Researcher: The target is a bacterial DUF3168 domain-containing protein: MTWQPAPILFPDAELVLTGAFRGALAAHAAADVYVSRSVPSTRRPRMLILNRDGGASNGVRDRPRIRVRVWDETDQKATDLARLVLALAPSLSAWDDRILRAEILSGPYEVAEESGQALRYALLEFHLRGEAL

The starting binder is a nanobody: QVQLQESGGGLVQAGGSLRLSCAASGTIFIIPEMGWYRQAPGKEREFVATIGRGGGPDYADSVKGRFTISRDNAKNTVYLQMNSLKPEDTAVYYCAVLVLYDGPRLSGTVYWGQGTQVTVSS

Computed backbone of the complex, before any changes:
């Protein structure tokens, strides 16, 4: 007789995290930050863009690595927004209980570019709960 | 210093395909993100696609399902396979590379290629 563990369905990490960040930012007077997994065709002055960049999962947890890009109108505003985003990351479980943990793997980096907006970059790891099927 | 070598542009009929390449060279550095942007005459530069070192491609809505971005980390080269091309895809395509530096501050730079013309005739 062969024992088999139950299959686990993990949520779409980018969808879960953008939704949670949208809620958390709104609660901290930053509801005007555009939060998405895609840079919009018409650039917004303040943006948080999240993309999964690998990360392993096991039979219990998904551990996505997330590229975090933050744009704002000035260097100081971008630094402040990036600091807020990184400060909110460990508490996103208040907005979606599938989000269990966050770790800052690197950053925030001050990134020079010619877009007329200031860019900050970080790499995070989240731990997400799945659901038994 | 980072130098970008773009290639693969040209003239193609609607419905055709092109493959763009962009190789980054220079001092050893971390390239967490590579991508493509485009600019049509009289329009602002717009996002096309990006990809990270571990994958995770992202696409503009206007190109999803038709364009595929990929990268070869060993060669520091990013590719854009463009299928089912339409006249509205006509633009100068720019490679963009995010480079991060080790040092006393955490910093980086976005480098841009010189651009390669893509023209799609009807």
């Amino acid at each position: 007789m062969t024992w088999q563990p139950a299959p686990i369905l993990f949520p779409d990490a980018e969808l879960v995290l953008t939704g949670a960040f949208r809620g958390a930012l709104a609660a901290h007077a930053a509801a005007d930050v555009y939060v998405s997994r895609s840079v919009p065709s018409t650039r917004r002055p303040r943006m948080l863009i999240l993309n999964r960049d690998g990360g392993a999962s096991n039979g219990v947890r998904d551990r996505p690595r997330i590229r975090v890009r933050v744009w704002d109108e000035t260097d100081q505003k971008a630094t402040d927004l990036a600091r807020l985003v990184l400060a909110l990351a460990p508490s996103l479980s208040a907005w979606d209980d599938r989000i269990l943990r966050a770790e800052i793997l690197s950053g925030p980096y001050e990134v020079a570019e010619e877009s007329g907006q200031a860019l900050r970059y970080a790499l995070l790891e989240f731990h997400l709960r799945g659901e038994a099927l | 210093q980072v130098q970008l070598q773009e290639s693969g542009g040209g003239l193609v009929q609607a419905g055709g395909s092109l493959r763009l390449s962009c190789a980054a060279s220079g001092t050893i550095f971390i390239i967490p993100e590579m991508g493509w942007y485009r600019q049509a005459p009289g329009k602002e530069r717009e996002f096309v696609a990006t990809i990270g070192r571990g994958g995770g491609p992202d696409y503009a809505d206007s190109v999803k399902g038709r364009f595929t971005i990929s990268r070869d980390n060993a060669k520091n080269t990013v590719y854009l396979q463009m299928n089912s091309l339409k006249p509205e895809d006509t633009a100068v395509y720019y490679c963009a590379v995010l480079v991060l530096y080790d040092g006393p501050r955490l910093s980086g730079t976005v480098y841009w290629g010189q651009g390669t013309q893509v023209t799609v005739s009807s």

Where do they meet?

Modeller: Mostly on the target's strands, at residues 51 to 54, Arg67, Arg69, 109 to 112 and Tyr121, plus nearby loops. Numbering is sequential along each chain, with no antibody scheme. The binder's CDR3 pairs its backbone with target Glu110 and Ala112 and lays leucines against target Tyr109, Val111 and Tyr121. CDR2 hydrogen bonds to target Asp53 and Ser38, while Glu33 in CDR1 forms salt bridges with target Arg67 and Arg69. All structures and binding effects here are computed, not measured.

Researcher: Each variant is built on the best design so far, the template, and compared with it. What does G108Q in CDR3 do?

Modeller: Predicted affinity decreases sharply. Binder Gly108 makes backbone hydrogen bonds with target Glu110 and Ala112, but with glutamine the nanobody cannot be placed reliably. The paired backbones may leave too little room for this side chain.

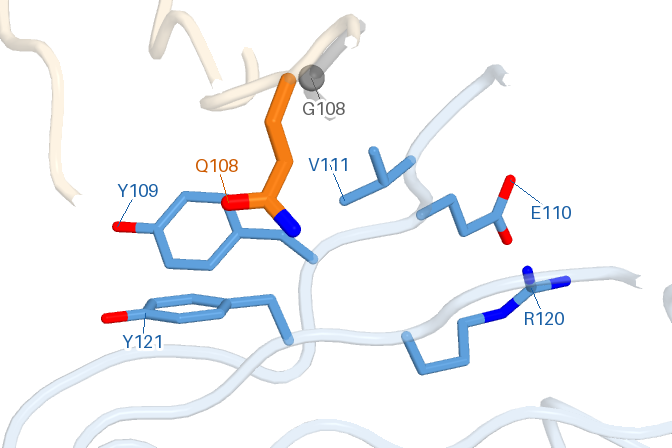
G108Q laid onto the template's pose, with the old side chain in gray, the new in orange, and target residues including Glu110, Val111 and Tyr121 in blue. Here and below, any dashes link polar atoms that lie close in one sampled model; the description keeps to bonds found in a majority of the models.

Researcher: And D58H, in CDR2?

Modeller: Predicted affinity increases, and this variant becomes the template. Binder Asp58 touches and hydrogen bonds to target Ser38. Histidine keeps both interactions, and also rests against target Arg37 and bonds to its backbone. The larger ring probably fits this loop more fully.

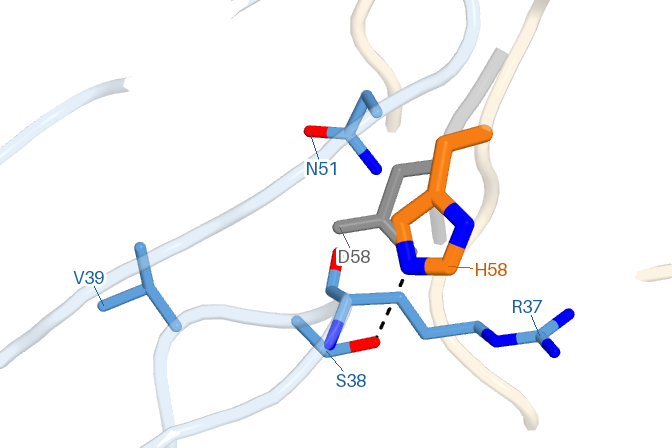
D58H with target Arg37, Ser38, Val39 and Asn51.

Researcher: What about I30R in CDR1?

Modeller: It decreases predicted affinity. Binder Ile30 has no consistent contact with the target, whereas arginine gains a hydrogen bond to target Tyr109, so the contacts do not explain the loss.

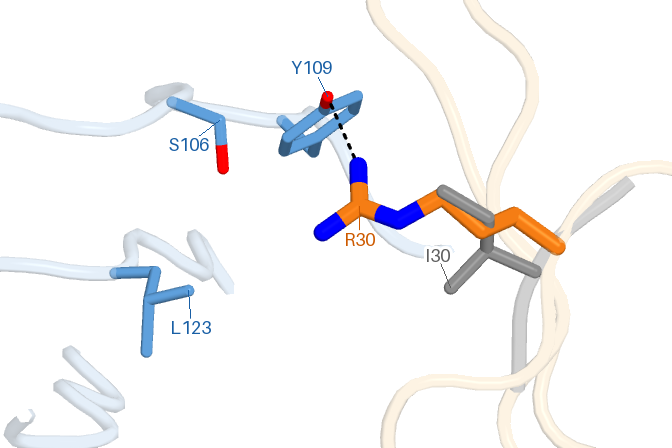
I30R with target Ser106, Tyr109 and Leu123.

Researcher: How does G108R fare?

Modeller: There is a large decrease in predicted affinity. In place of glycine's backbone pairing with target Glu110 and Ala112, there is no dependable bound arrangement. Arginine could in principle complement the glutamate's charge, but its bulk likely matters more.

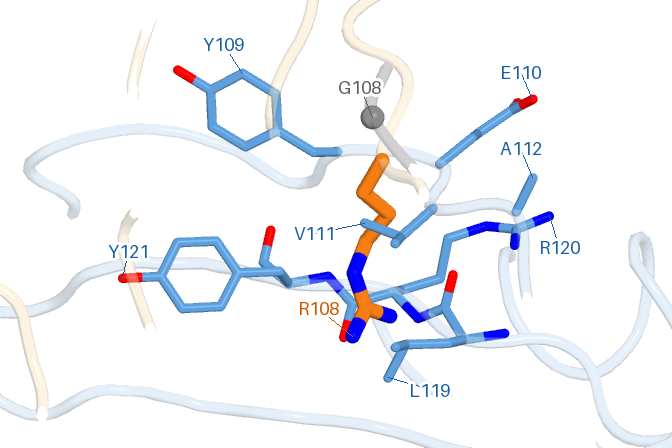
G108R laid onto the template's pose, near target Glu110, Val111 and Ala112.

Researcher: What happens with R105L, also in CDR3?

Modeller: Predicted affinity decreases. Binder Arg105 forms a salt bridge with target Glu110, while the uncharged leucine finds no lasting partner. Binder His58 also loses its close fit against target Ser38. The charge pair appears to be worth keeping.

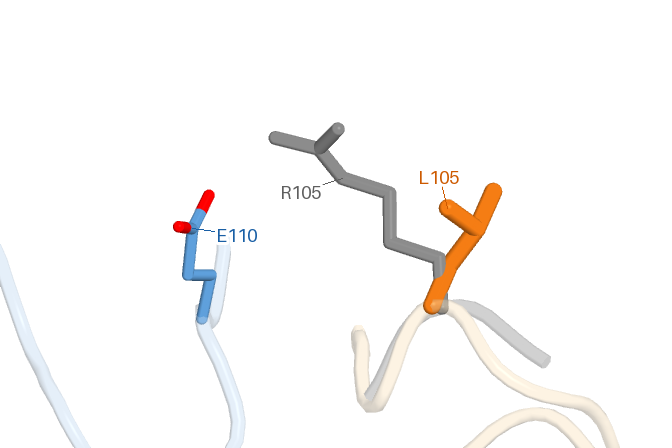
R105L with target Glu110.

Researcher: And P32A in CDR1?

Modeller: This replacement increases predicted affinity, so the template now carries D58H and P32A. Alanine touches target Tyr121 as proline does, and the gains lie elsewhere: binder Glu33 now lies against that tyrosine too, and binder Asp102 hydrogen bonds to target Tyr109. Removing proline's backbone constraint may let the loops settle more closely.

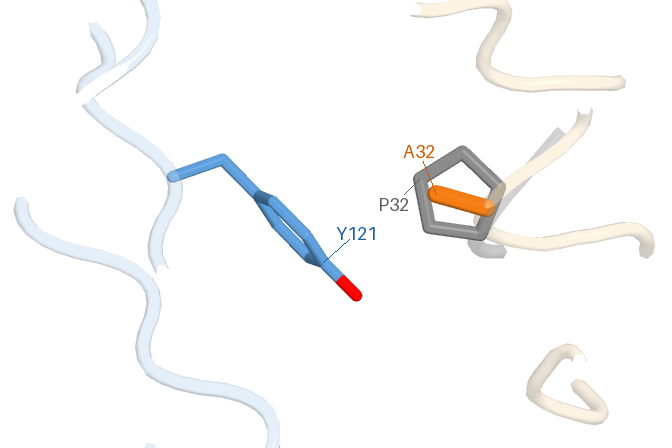
P32A with target Tyr121.

Researcher: What does L106I do in CDR3?

Modeller: Predicted affinity decreases. Binder Leu106 contacts target Gly107 and Tyr109 and pairs its backbone with target Glu110. Isoleucine retains all but the glycine contact. It is similarly hydrophobic but branches nearer the backbone, which suggests that shape matters here.

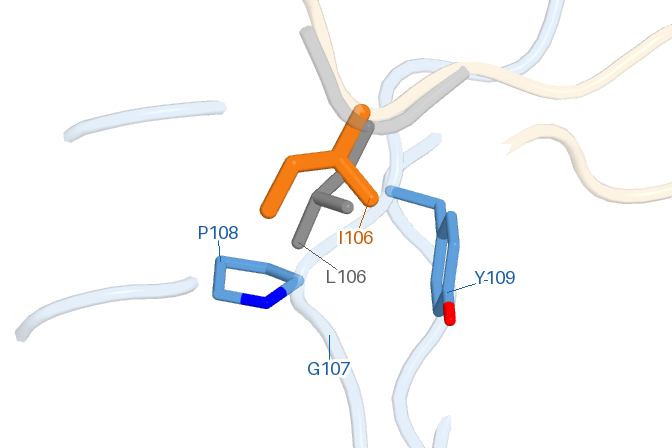
L106I with target Gly107, Pro108 and Tyr109.

Researcher: How about G56P in CDR2?

Modeller: Predicted affinity decreases steeply. In the template, the backbone of binder Gly56 hydrogen bonds to target Asp53 and Arg67. Proline trades these bonds for contact with target Arg52, and the contacts gained with P32A disappear. Proline lacks an amide hydrogen and restricts backbone angles, and either could disrupt this turn.

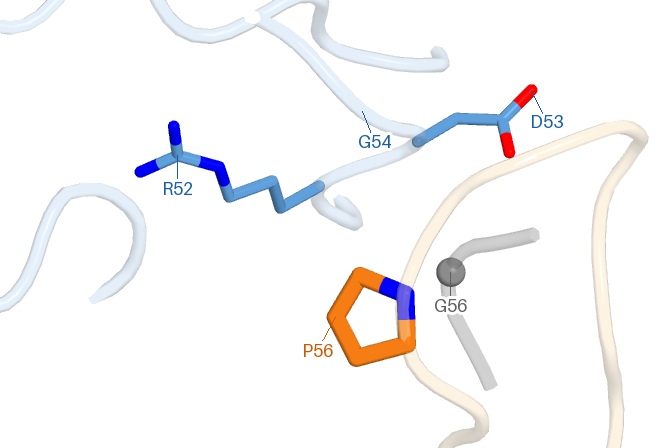
G56P with target Arg52, Asp53 and Gly54.

Researcher: And G54R, in the same binder loop?

Modeller: The decrease in predicted affinity is large. Arginine keeps glycine's backbone bond to target Asp53 and leans against that residue, but brings its positive charge close to target Arg65. Binder Gly56 also loses its bond to target Asp53. Repulsion and a distorted loop may both contribute.

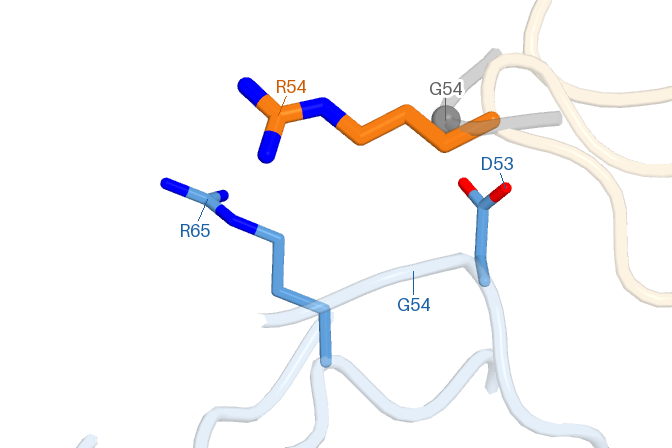
G54R with target Asp53, Gly54 and Arg65.

Researcher: What comes of L100Q in CDR3?

Modeller: It decreases predicted affinity. Binder Leu100 lies against target Tyr109 and Tyr121, while glutamine holds only the first. A polar amide is probably a poorer match for these aromatic rings than a hydrocarbon side chain.

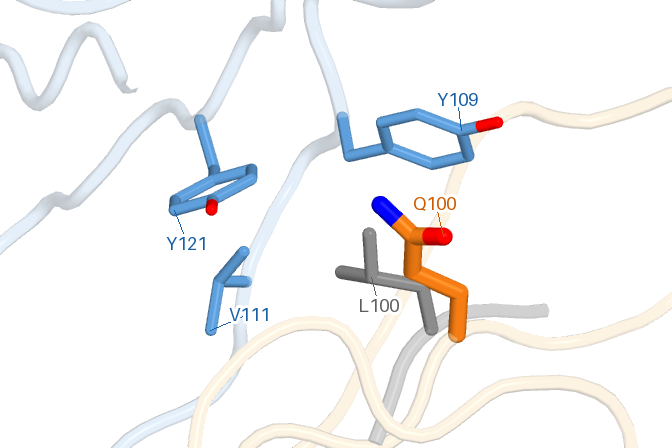
L100Q with target Tyr109, Val111 and Tyr121.

Researcher: What about G54S in CDR2?

Modeller: Predicted affinity decreases, though less than with arginine. Serine preserves the backbone bond to target Asp53 and adds contact with it, but binder Glu33 no longer touches target Tyr121. Since a small neutral residue also costs something, charge cannot be the whole explanation at this position. The loop seems to prefer glycine's size or flexibility.

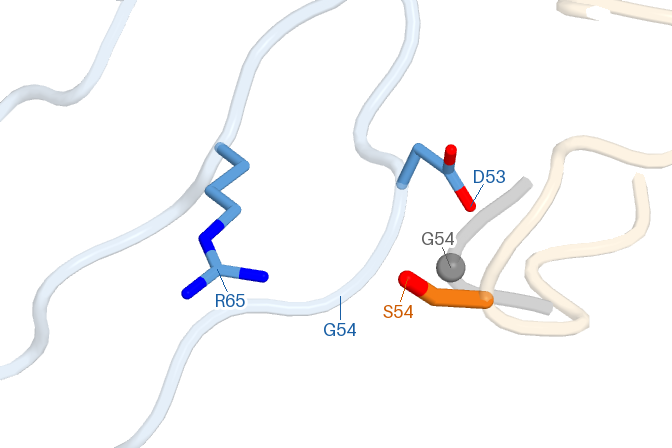
G54S with target Asp53, Gly54 and Arg65.

Researcher: And G56S?

Modeller: Predicted affinity decreases greatly. Serine keeps the backbone bond to target Asp53, sits against it and adds a hydrogen bond to the backbone of target Gly54. However, glycine's bond to target Arg67 is gone, as is the bond from binder His58 to target Ser38. Both serine and proline lose the arginine bond, so it may depend on a conformation that glycine adopts most easily.

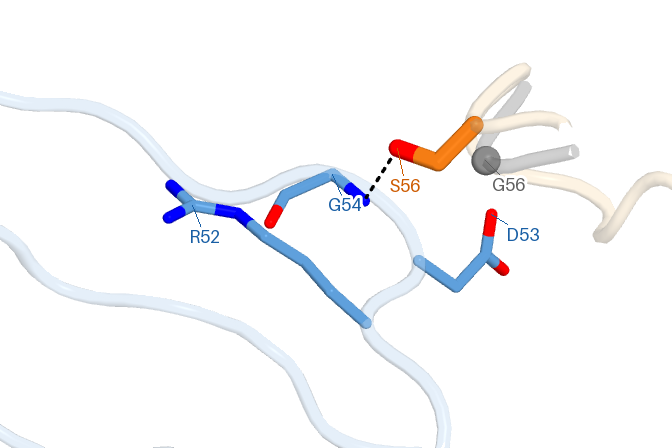
G56S with target Arg52, Asp53 and Gly54.

Researcher: In CDR3, what does G108V do?

Modeller: It brings a sharp decrease in predicted affinity. Glycine's pairing with target Glu110 and Ala112 gives way to an uncertain placement of the binder. Valine generally suits strands, so lack of space is a plausible cause.

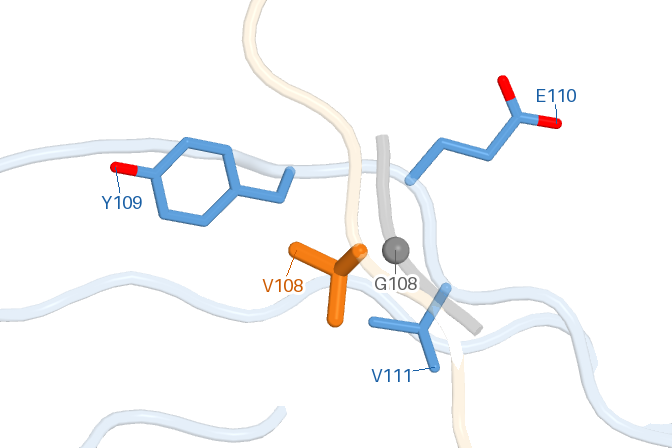
G108V with target Tyr109, Glu110 and Val111.

Researcher: How does L106S compare with the template?

Modeller: Predicted affinity decreases by a wide margin. Serine still touches target Tyr109 and pairs with the backbone of target Glu110, but loses leucine's contact with target Gly107. Binder His58 also loses its bond to the backbone of target Arg37. A short polar side chain presumably covers too little of the surface that leucine occupies.

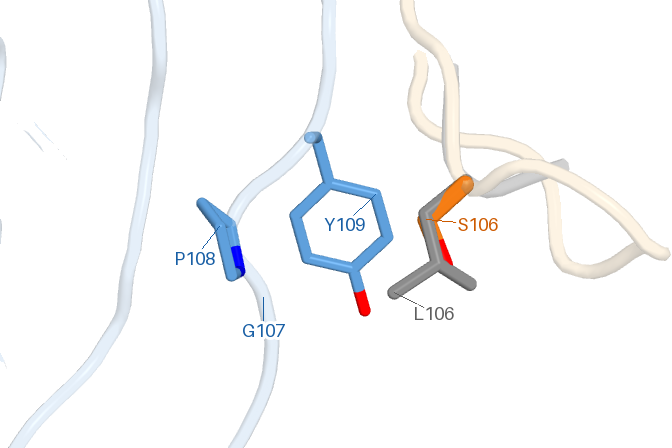
L106S with target Gly107, Pro108 and Tyr109.

Researcher: And G108Y?

Modeller: Predicted affinity decreases heavily. No trustworthy complex emerges, so there are no new contacts to weigh against glycine's backbone bonds. An aromatic ring seems no easier to accommodate than the other side chains.

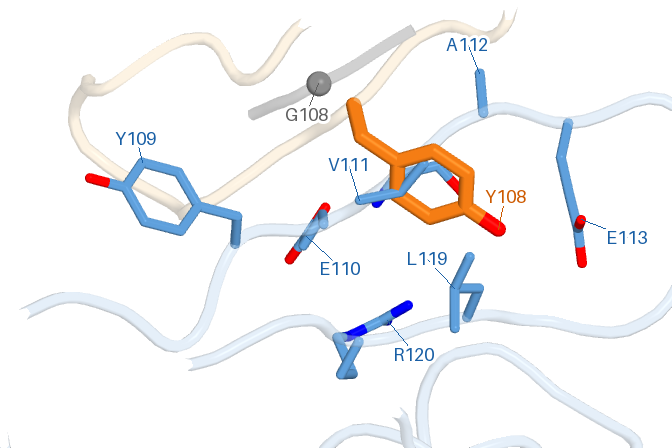
G108Y laid onto the template's pose, near target Glu110, Val111 and Ala112.

Researcher: What does G108R do now that the template includes P32A?

Modeller: Again, a large decrease in predicted affinity. The binder has no reliable position, whereas with glycine it pairs with target Glu110 and Ala112. The change in CDR1 does not appear to make room for arginine.

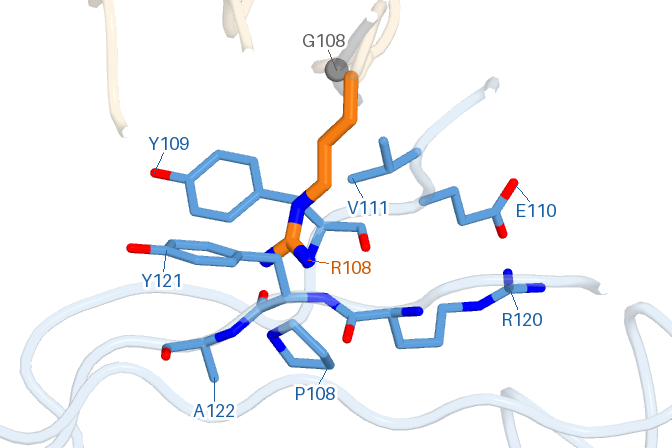
G108R laid onto the template's pose, near target Tyr109, Glu110, Val111 and Tyr121.

Researcher: What about L106V?

Modeller: Predicted affinity decreases strongly. Valine keeps the contact with target Tyr109 and the backbone bond with target Glu110 but, like isoleucine and serine, misses target Gly107. Leucine's reach probably matters, and the shorter valine and serine fare worse than isoleucine, although their own contacts do not distinguish the three.

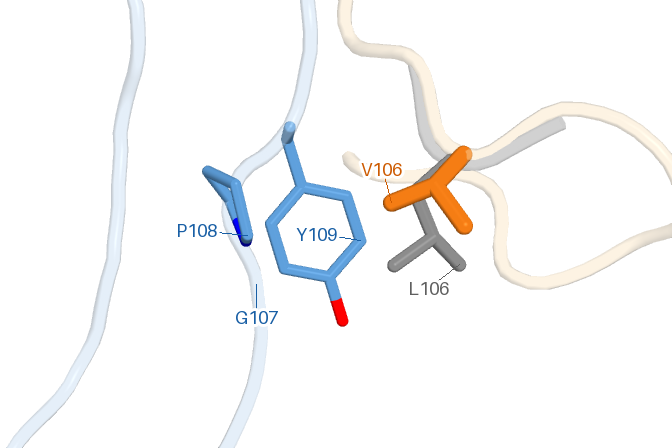
L106V with target Gly107, Pro108 and Tyr109.

Researcher: And S107M, next to it in CDR3?

Modeller: Predicted affinity is essentially unchanged, and the template keeps serine. Binder Ser107 only grazes target Tyr109 and Glu110. Methionine lies against the glutamate, but a nonpolar side chain may gain little beside a charged one.

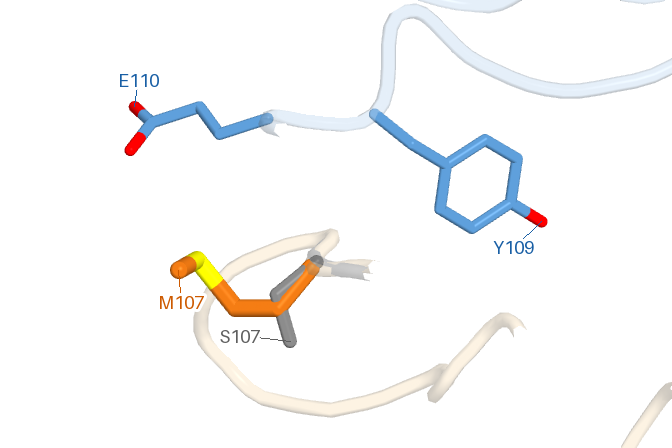
S107M with target Tyr109 and Glu110.

Researcher: Which design comes out best overall?

Modeller: The one carrying D58H and P32A. It shows a large increase in predicted affinity over the start, and its interface is modelled with confidence. Its sequence is: QVQLQESGGGLVQAGGSLRLSCAASGTIFIIAEMGWYRQAPGKEREFVATIGRGGGPHYADSVKGRFTISRDNAKNTVYLQMNSLKPEDTAVYYCAVLVLYDGPRLSGTVYWGQGTQVTVSS

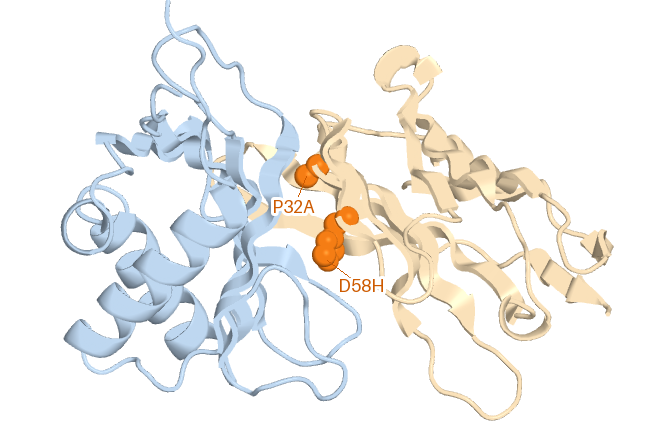
The whole final complex, with the target in pale blue, the binder in pale orange, and the D58H and P32A side chains as orange spheres.

Researcher: What does this target want from a binder?

Modeller: The predictions favor a CDR3 whose backbone pairs with target Glu110 and Ala112 through binder Leu106, Gly108 and Val110, with no side chain at 108. Around that pairing they favor hydrophobic cover: binder Leu98 on target Val111 and Tyr121, binder Leu100 on target Tyr109 and Tyr121, and binder Leu106 reaching target Gly107. In CDR2, they favor glycines at 54 and 56 for backbone bonds to target Asp53 and Arg67, and histidine over aspartate at 58. In CDR1, alanine is preferred to proline at 32.

Complementary charges complete the modelled interface, with binder Glu33 facing target Arg67 and Arg69, binder Arg105 facing target Glu110, and binder framework Arg45 facing target Glu114, though only position 105 is probed by a replacement.

The predictions argue against replacing the binder's glycines at 54, 56 or 108, shortening or rebranching Leu106, putting a polar amide at 100, or removing the charge at 105. They also suggest judging an added contact by what it disturbs elsewhere, since a new hydrogen bond can accompany a decrease in predicted affinity.